# Nanobody design against the Vibrio pilot lipoprotein GspS-beta

The target was GspS-beta, a pilot lipoprotein of the Vibrio type II secretion system. The binder was a nanobody, numbered sequentially along its chain rather than by an antibody scheme. All structures and outcomes here were computed, and none was measured experimentally.

Target sequence: MTSVFRFVGRTLLVAAAIISVGCSSQMDQQRELELLADRRAEILSSGLPVNYGSLSIVRAQAKQNRVILEMLYAGDSTLSAQALYQQAEKYYCSNSEILTTLKQGLVYEIRIRNSRGQITVNELISDSTCNPSAAGS

Starting nanobody: QVQLVESGGGLVQPGGSLRLSCVDSRSISDVDYVNWYRQAPGKERELVAALIPIGFTIYADSVKGRFTISRDNAKNTVYLQMRDLKPEDTAVYYCNLRPGRTGRETPWGQGTQVTVSS

Predicted structure:
Amino acid sequence: MTSVFRFVGRTLLVAAAIISVGCSSQMDQQRELELLADRRAEILSSGLPVNYGSLSIVRAQAKQNRVILEMLYAGDSTLSAQALYQQAEKYYCSNSEILTTLKQGLVYEIRIRNSRGQITVNELISDSTCNPSAAGS
Amino acid sequence: QVQLVESGGGLVQPGGSLRLSCVDSRSISDVDYVNWYRQAPGKERELVAALIPIGFTIYADSVKGRFTISRDNAKNTVYLQMRDLKPEDTAVYYCNLRPGRTGRETPWGQGTQVTVSS
């Protein structure tokens, strides 16, 4: 029962190897990027949830090349959820270590919900976010 | 054994400035959560400032506009710049570094004394 399966198995392995060789450098880059995103989400999530008055960071997770941060913001009269996002964007775009990961293809998704659970901010930070003139070309 | 070292405290007159530093005696390359606490005599330890891993800065109402938290990743050092110091800022100041990789907080250090007195 094993001889026929072994011949078919060898043929499939050769075909799979050819497909892998033909796409290996792109799949290696995507796999490395997904591992980077997974590792970054693990690091961020290790201390969550955490509360800082009206702001809570609830969860960090990765999907493909995207690191997703979920936050709750009860708000106050002096600072909106959009203003919090703009502070985060400025920080990410001015941090050389973060910029290096964005240039590799990592993306951050910032989700901010109000106390009723409604999304008030859902924005992506990517290399094009921090360098829009380069992204246009 | 990992040990936090806070430094930069001292005696200062009201209106003065101090810059506190926090460094691990053994480098922590993956610190993501940075907090500064203070504890005045007879009081509970309270959060003063936090830098969270997406760049948000959080301050206690009593120090907003006067204190600035920052980090220098190249030096693996965290700072608390304190300006316009007041007698109520008198306390022992502690940093708390949370390494993201292990999920464990670094043990409390000895702290650094800040005394604001004329």
């Amino acid at each position: 029962m094993t001889s026929v399966f072994r011949f078919v198995g060898r043929t499939l392995l050769v075909a799979a190897a050819i497909i892998s060789v033909g796409c290996s450098s792109q799949m290696d880059q995507q796999r490395e990027l997904e591992l980077l995103a997974d590792r970054r989400a693990e690091i961020l999530s290790s201390g969550l949830p955490v509360n800082y008055g009206s702001l809570s960071i609830v969860r960090a997770q990765a999907k493909q090349n995207r690191v997703i941060l979920e936050m709750l913001y009860a708000g106050d009269s002096t600072l909106s959820a959009q203003a919090l996002y703009q502070q985060a964007e400025k920080y990410y775009c001015s941090n050389s270590e973060i910029l290096t990961t964005l240039k590799q293809g990592l993306v951050y998704e910032i989700r901010i919900r109000n106390s009723r659970g409604q999304i008030t901010v859902n924005e992506l930070i990517s290399d094009s976010t921090c360098n829009p003139s380069a992204a246009g070309s | 054994q990992v040990q936090l070292v806070e430094s930069g405290g001292g005696l200062v007159q009201p209106g003065g400035s101090l810059r506190l530093s926090c460094v691990d005696s053994r480098s922590i390359s993956d610190v993501d959560y940075v907090n500064w606490y203070r504890q005045a005599p007879g009081k509970e330890r309270e959060l003063v400032a936090a830098l969270i891993p997406i760049g948000f800065t959080i301050y206690a109402d009593s120090v907003k506009g006067r204190f600035t938290i920052s980090r220098d990743n190249a030096k693996n050092t965290v700072y608390l710049q304190m300006r316009d110091l007041k007698p109520e800022d008198t306390a022992v100041y502690y940093c708390n570094l949370r390494p993201g990789r292990t999920g464990r907080e670094t043990p409390w250090g000895q702290g650094t004394q800040v005394t604001v007195s004329s």

The target's site combined a hydrophobic strand surface (V50, Y52, L55, I57, L69, M71), an adjoining loop (S46 to L48) and helices bearing R40, L44, A88, Y91, Y92 and E97. The starting nanobody, the first lead, met it mainly through CDR1 and CDR2. Each step modified the current lead and was compared with it.

## 1. N35Y+G55L

Binder N35 in CDR1 grazed target Y52, and binder G55 in CDR2 lay lightly against target Y91 and Y92. The variant came out behind in the prediction and was dropped. It had no reliable pose. Either larger side chain may have crowded the aromatic rings, but their effects could not be separated.

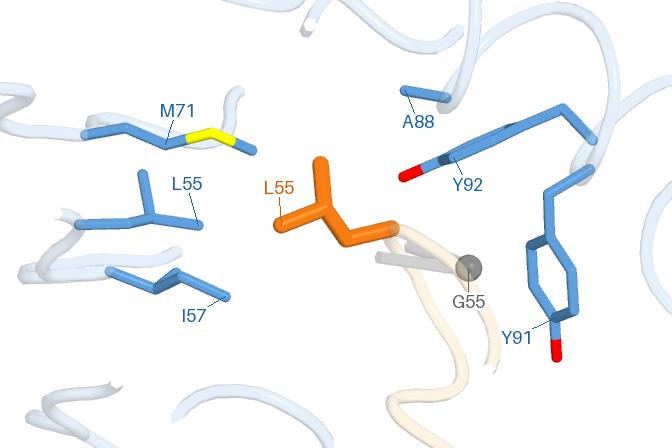
G55L near target A88, Y91 and Y92, with the old side chain in gray, the new one in orange and target residues in blue. Only one of the repeated predictions is pictured each time, with dashes for its possible hydrogen bonds; the description keeps to bonds found in a majority of the models.

## 2. G55H+F56L

This step paired another replacement of binder G55 with one at neighboring F56, whose ring rested on target L55, M71, L84 and A88. The predicted effect was negative, and the starting design remained the lead. The binder could not be placed confidently. Histidine may have lacked room, or leucine may have underfilled the ring's space.

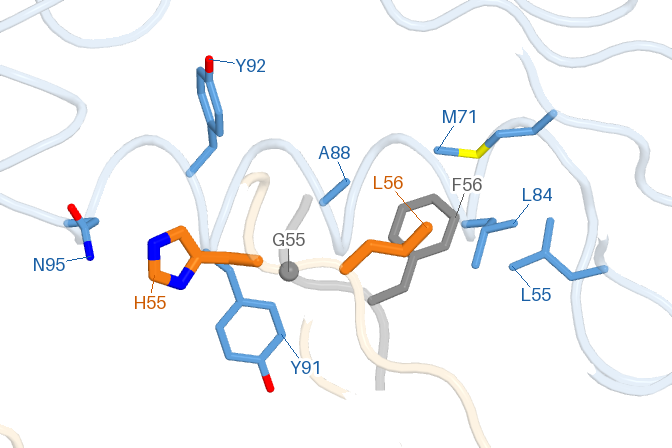
G55H+F56L with target L55, M71, L84, A88, Y91 and Y92.

## 3. Y33F+P53L

Binder Y33 in CDR1 hydrogen-bonded to the backbone of target L44 and leaned on L48. Binder P53 in CDR2 contacted target L44 and made a backbone hydrogen bond to Y92. The pair was predicted to stabilize the complex greatly and became the current lead.

F33 gave up the hydrogen bond but lay against target L48, V50 and Y52. L53 kept the backbone bond and reached target I57 and L69, while binder I54 shifted from target L69 and M71 toward I98. Better coverage of the hydrophobic strands probably explained the gain, though neither replacement was tested alone.

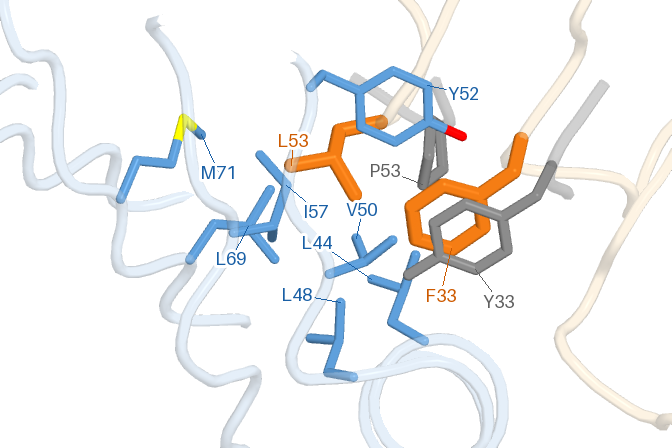
Y33F+P53L with target L44, L48, V50, Y52, I57 and L69.

## 4. I52V+L53G

Binder I52 sat against target Y52 and I57, next to L53 and its contacts with target I57 and L69. The variant fell far behind in the prediction and was discarded. No dependable pose emerged. Both replacements removed nonpolar bulk from the same patch, and glycine may also have loosened CDR2.

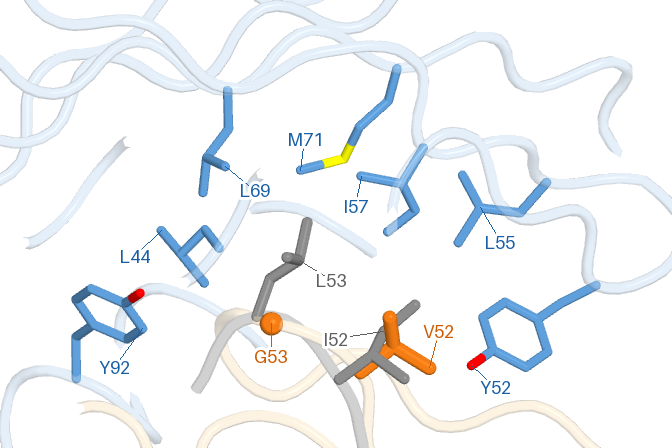
I52V+L53G with target Y52, I57, L69 and Y92.

## 5. I54R

Binder I54 in CDR2 now contacted target Y92, I98 and Y108. Arginine was expected to enhance affinity and was carried forward.

Of those contacts, R54 kept only I98, and it brought a positive charge close to target R40. Binder F33 also lost touch with target L48. These changes did not explain the improvement.

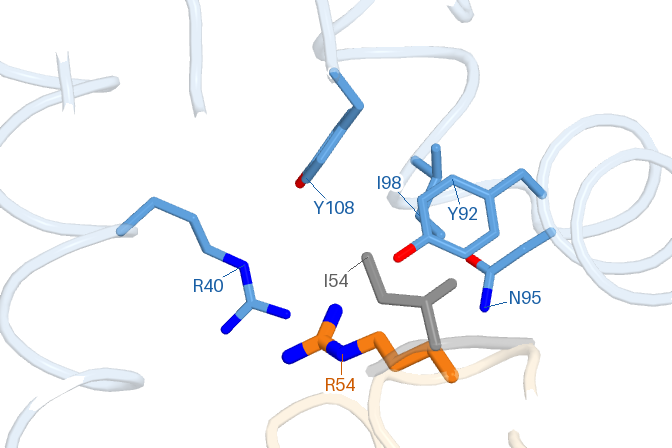
I54R with target R40, Y92, N95, I98 and Y108.

## 6. R54E+R98Y

Binder R54 lay on target I98 near R40, whereas binder R98 in CDR3 had no persistent target contact. The predicted effect was strongly negative, so the step 5 design stayed.

E54 retained target I98 and hydrogen-bonded to N95, but approached the like charge of E97. Binder Y98 only brushed target V50 and Y52. Binder F33 regained target L48, while binder L51 lost Y91. This mixed picture did not identify which replacement was responsible.

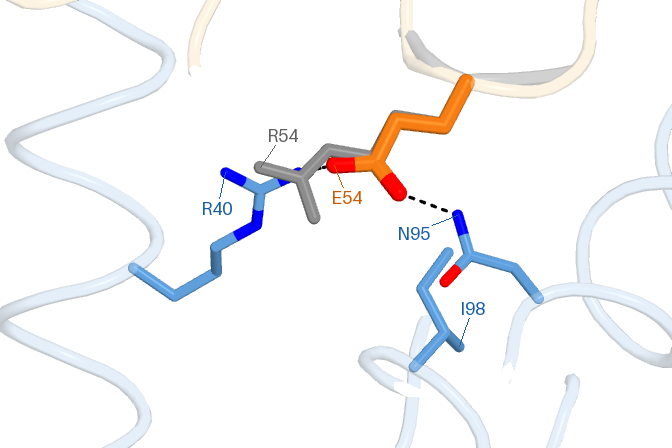
R54E with target R40, N95 and I98.

## 7. D32N

Binder D32 in CDR1 formed a salt bridge with target R40 and rested on L44. The replacement was predicted to destabilize the complex severely and was not kept. Its pose was uncertain. Asparagine preserved the size but removed the charge, which plausibly left target R40 facing binder R54 without a compensating acid.

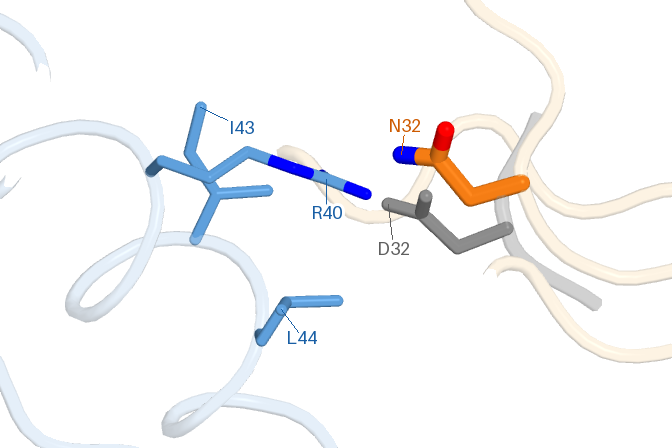
D32N laid onto the earlier design's pose, with target R40, I43 and L44.

## 8. L51K+T102P

Binder L51 in CDR2 contacted target Y91, and T102 in CDR3 hydrogen-bonded to the backbone of target S46. Together the replacements were expected to reduce affinity sharply, and the lead was unchanged.

The nanobody adopted a different pose, with P102 against target G53 and K51 making no lasting contact. Losing a nonpolar contact and a hydrogen-bond donor may have undermined the earlier arrangement.

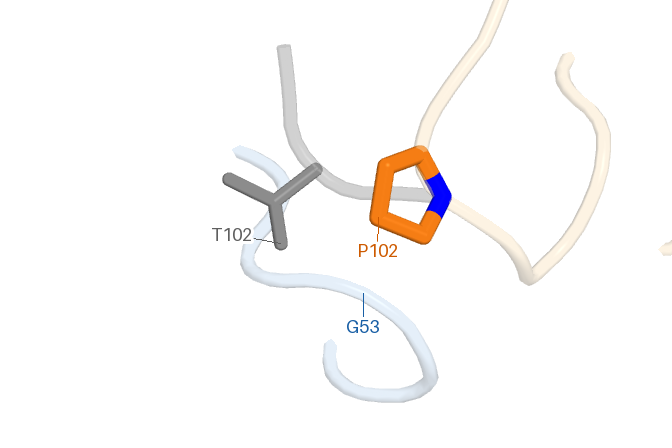
T102P near target G53, with the old binder laid onto the new pose.

## 9. R98Y

Binder R98, which had no stable partner on the target, was now replaced by itself. The variant came out far behind in the prediction and was set aside.

It yielded no trustworthy pose, and the contacts offered no explanation. Arginine may have supported the shape of CDR3, or tyrosine may have intruded on the interface. This replacement could therefore have accounted for the loss in step 6.

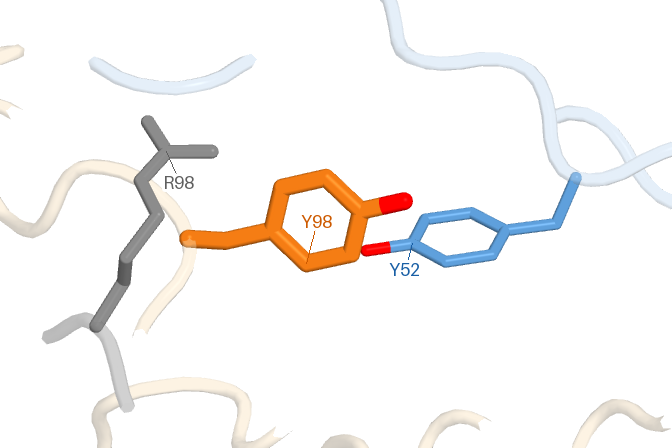
R98Y laid onto the earlier design's pose, with target Y52.

## 10. N35G

In the current lead, binder N35 both lay against target Y52 and hydrogen-bonded to it. Glycine had a large negative predicted effect and was rejected. The binding arrangement became uncertain, probably because both interactions needed the side chain. Together with step 1, this suggested that a modest polar residue suited the position.

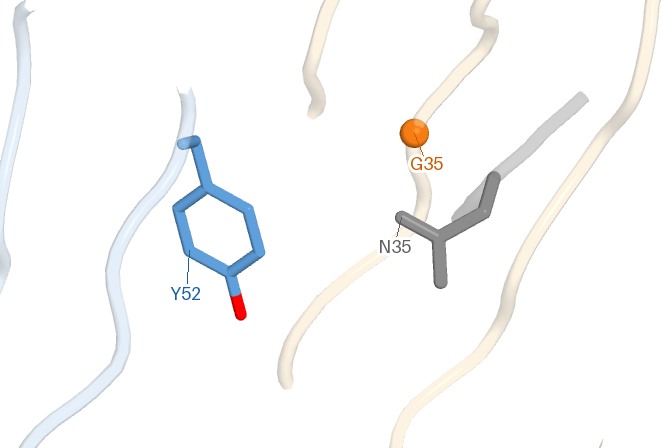
N35G with target Y52.

## 11. D32N+R54E

Binder D32 still held its salt bridge to target R40 and its contact with L44, while binder R54 sat near R40 and against I98. The combination was expected to enhance affinity substantially and became the current lead.

N32 hydrogen-bonded to the backbone of target I43, L44 and S46. E54 lay along target Y92 and I98 and hydrogen-bonded to N95. Binder F33 gained target G47 and L48, and binder L53 also reached L48, although binder F56 lost target L84 and binder I58 lost Y52.

The only difference from step 7 was R54E, so the value of N32 depended on position 54. With the repulsion from R40 removed, the salt bridge may have become dispensable, freeing the amide to bond with the target backbone. R54E was never tested alone on the step 5 design.

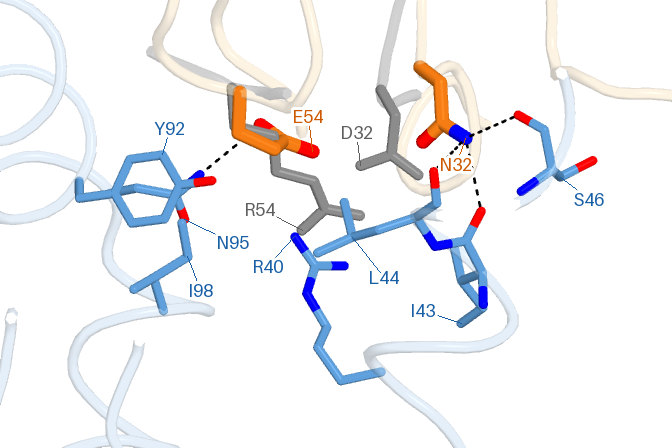
D32N+R54E with target R40, I43, L44, S46, Y92, N95 and I98.

## 12. T57S+G100A

Binder T57 in CDR2 hydrogen-bonded to target Q87 and touched Y91. G100 in CDR3 skimmed target S46 and G47. This variant came out behind in the prediction and was not adopted.

S57 kept the hydrogen bond but lost Y91, while A100 gained packing and a backbone hydrogen bond with target S46. Binder E54 left target Y92 and I98, forming a salt bridge with R40 but nearing E97. The lost packing and added repulsion may have outweighed the new bonds.

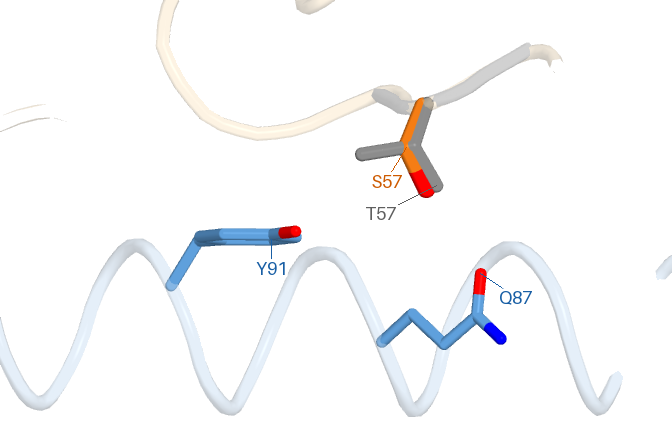
T57S with target Q87 and Y91.

## 13. F56L+G100S

Binder F56 now spanned target L69, M71, A88, Y92 and I110, while G100 remained at the edge of the target loop. The pair was predicted to destabilize the complex markedly, leaving the step 11 design in place.

L56 reached only target M71, L84 and A88, and S100 made no consistent contact. Binder E54 exchanged its bond to target N95 for a salt bridge with R40. Binder N32 lost its bond to target L44, and binder L53 lost L48. Poorer filling of the hydrophobic pocket was a plausible cause, consistent with step 2, but F56L was never isolated.

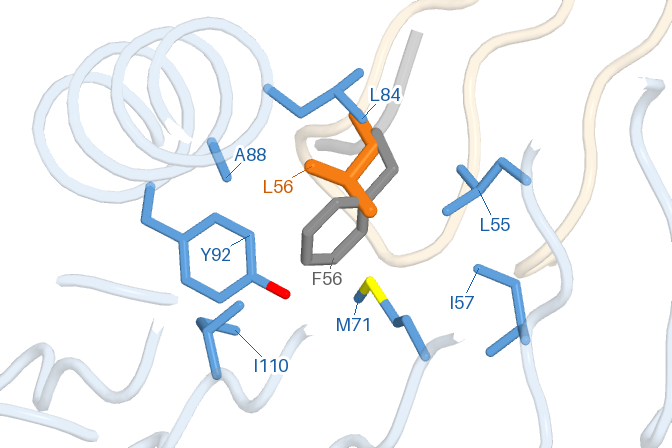
F56L with target M71, L84, A88, Y92 and I110.

## 14. E54D+G55R

Binder E54 contacted target Y92, N95 and I98, and G55 lay lightly against target Q87, A88, Y91 and Y92. The predicted effect was heavily negative, and neither replacement was retained. No pose could be assigned with confidence. Aspartate may have been too short to keep glutamate's contacts, or arginine too bulky beside the helix.

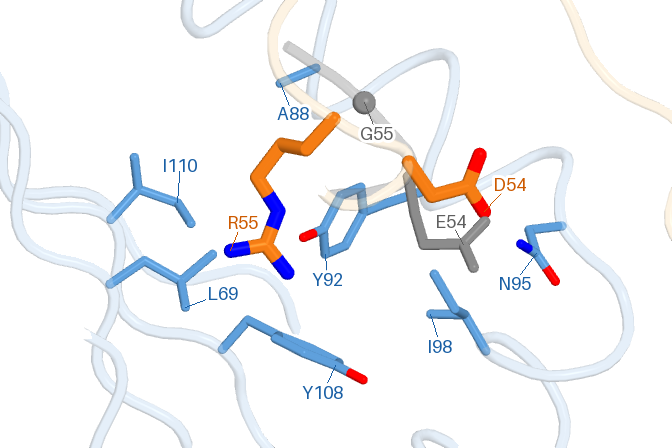
E54D+G55R laid onto the earlier design's pose, with target A88, Y92, N95 and I98.

## 15. E54V+F56Y

Binder E54 supplied the hydrogen bond to target N95, and F56 occupied the pocket around target L69 and M71. The variant was expected to reduce affinity greatly and was dropped. Its placement was unreliable. Valine could not make that side-chain bond, and tyrosine may have pushed a hydroxyl into nonpolar surroundings. Either could have contributed.

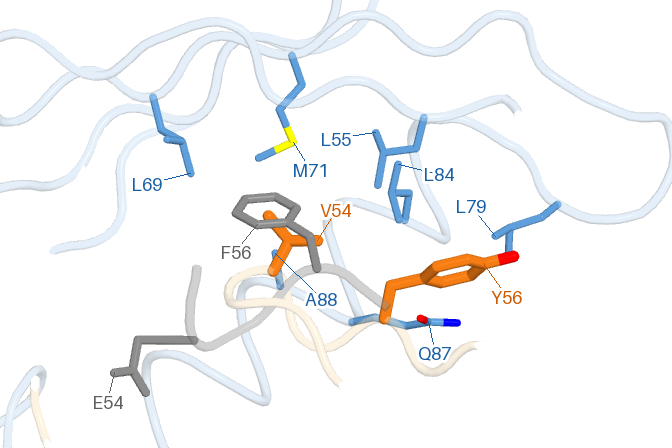
E54V+F56Y with target L55, L69, M71, L84 and A88.

## The resulting design

The step 11 design was the best overall, carrying D32N+Y33F+P53L+I54E relative to the start. It came out far ahead of the starting nanobody in the prediction, with a confidently modelled interface.

Final nanobody: QVQLVESGGGLVQPGGSLRLSCVDSRSISDVNFVNWYRQAPGKERELVAALILEGFTIYADSVKGRFTISRDNAKNTVYLQMRDLKPEDTAVYYCNLRPGRTGRETPWGQGTQVTVSS

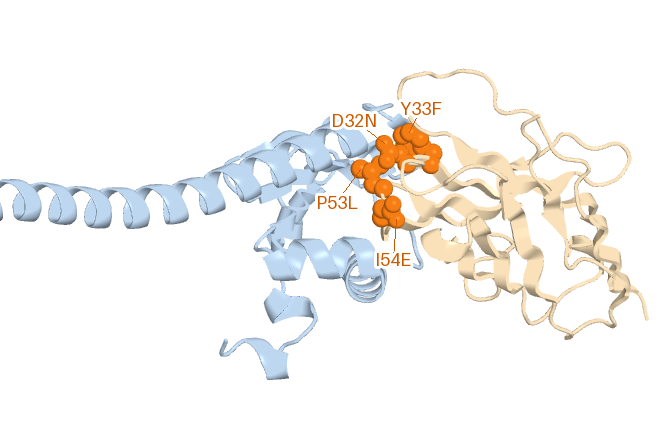
The final complex, with the target in pale blue, the binder in pale orange and side chains that differ from the start as orange spheres.

## What this target wants from a binder

The predictions favored substantial nonpolar side chains at binder F33, I52, L53 and F56, covering target L48, V50, Y52, I57, L69 and M71. Binder L51 and T57 added contact with target Y91. Most of this evidence came from paired replacements, so individual contributions remained uncertain.

Around that core, the predictions favored an amide at binder 35 for target Y52, and N32 together with E54, bonding to the backbone of target I43, L44 and S46 and to N95, respectively. The final model also linked binder K64 to target D76 and binder N73 to target E97, though neither position was varied.

The predictions argued against N32 alongside R54, glycine at binder 35 and tyrosine at binder 98. Every variant that enlarged binder G55 or G100, or replaced F56, also fell behind, always with a second replacement present. A salt bridge to target R40 was no guarantee of predicted affinity: the best design had none, and both variants that gained one through E54 lost other contacts and came out behind.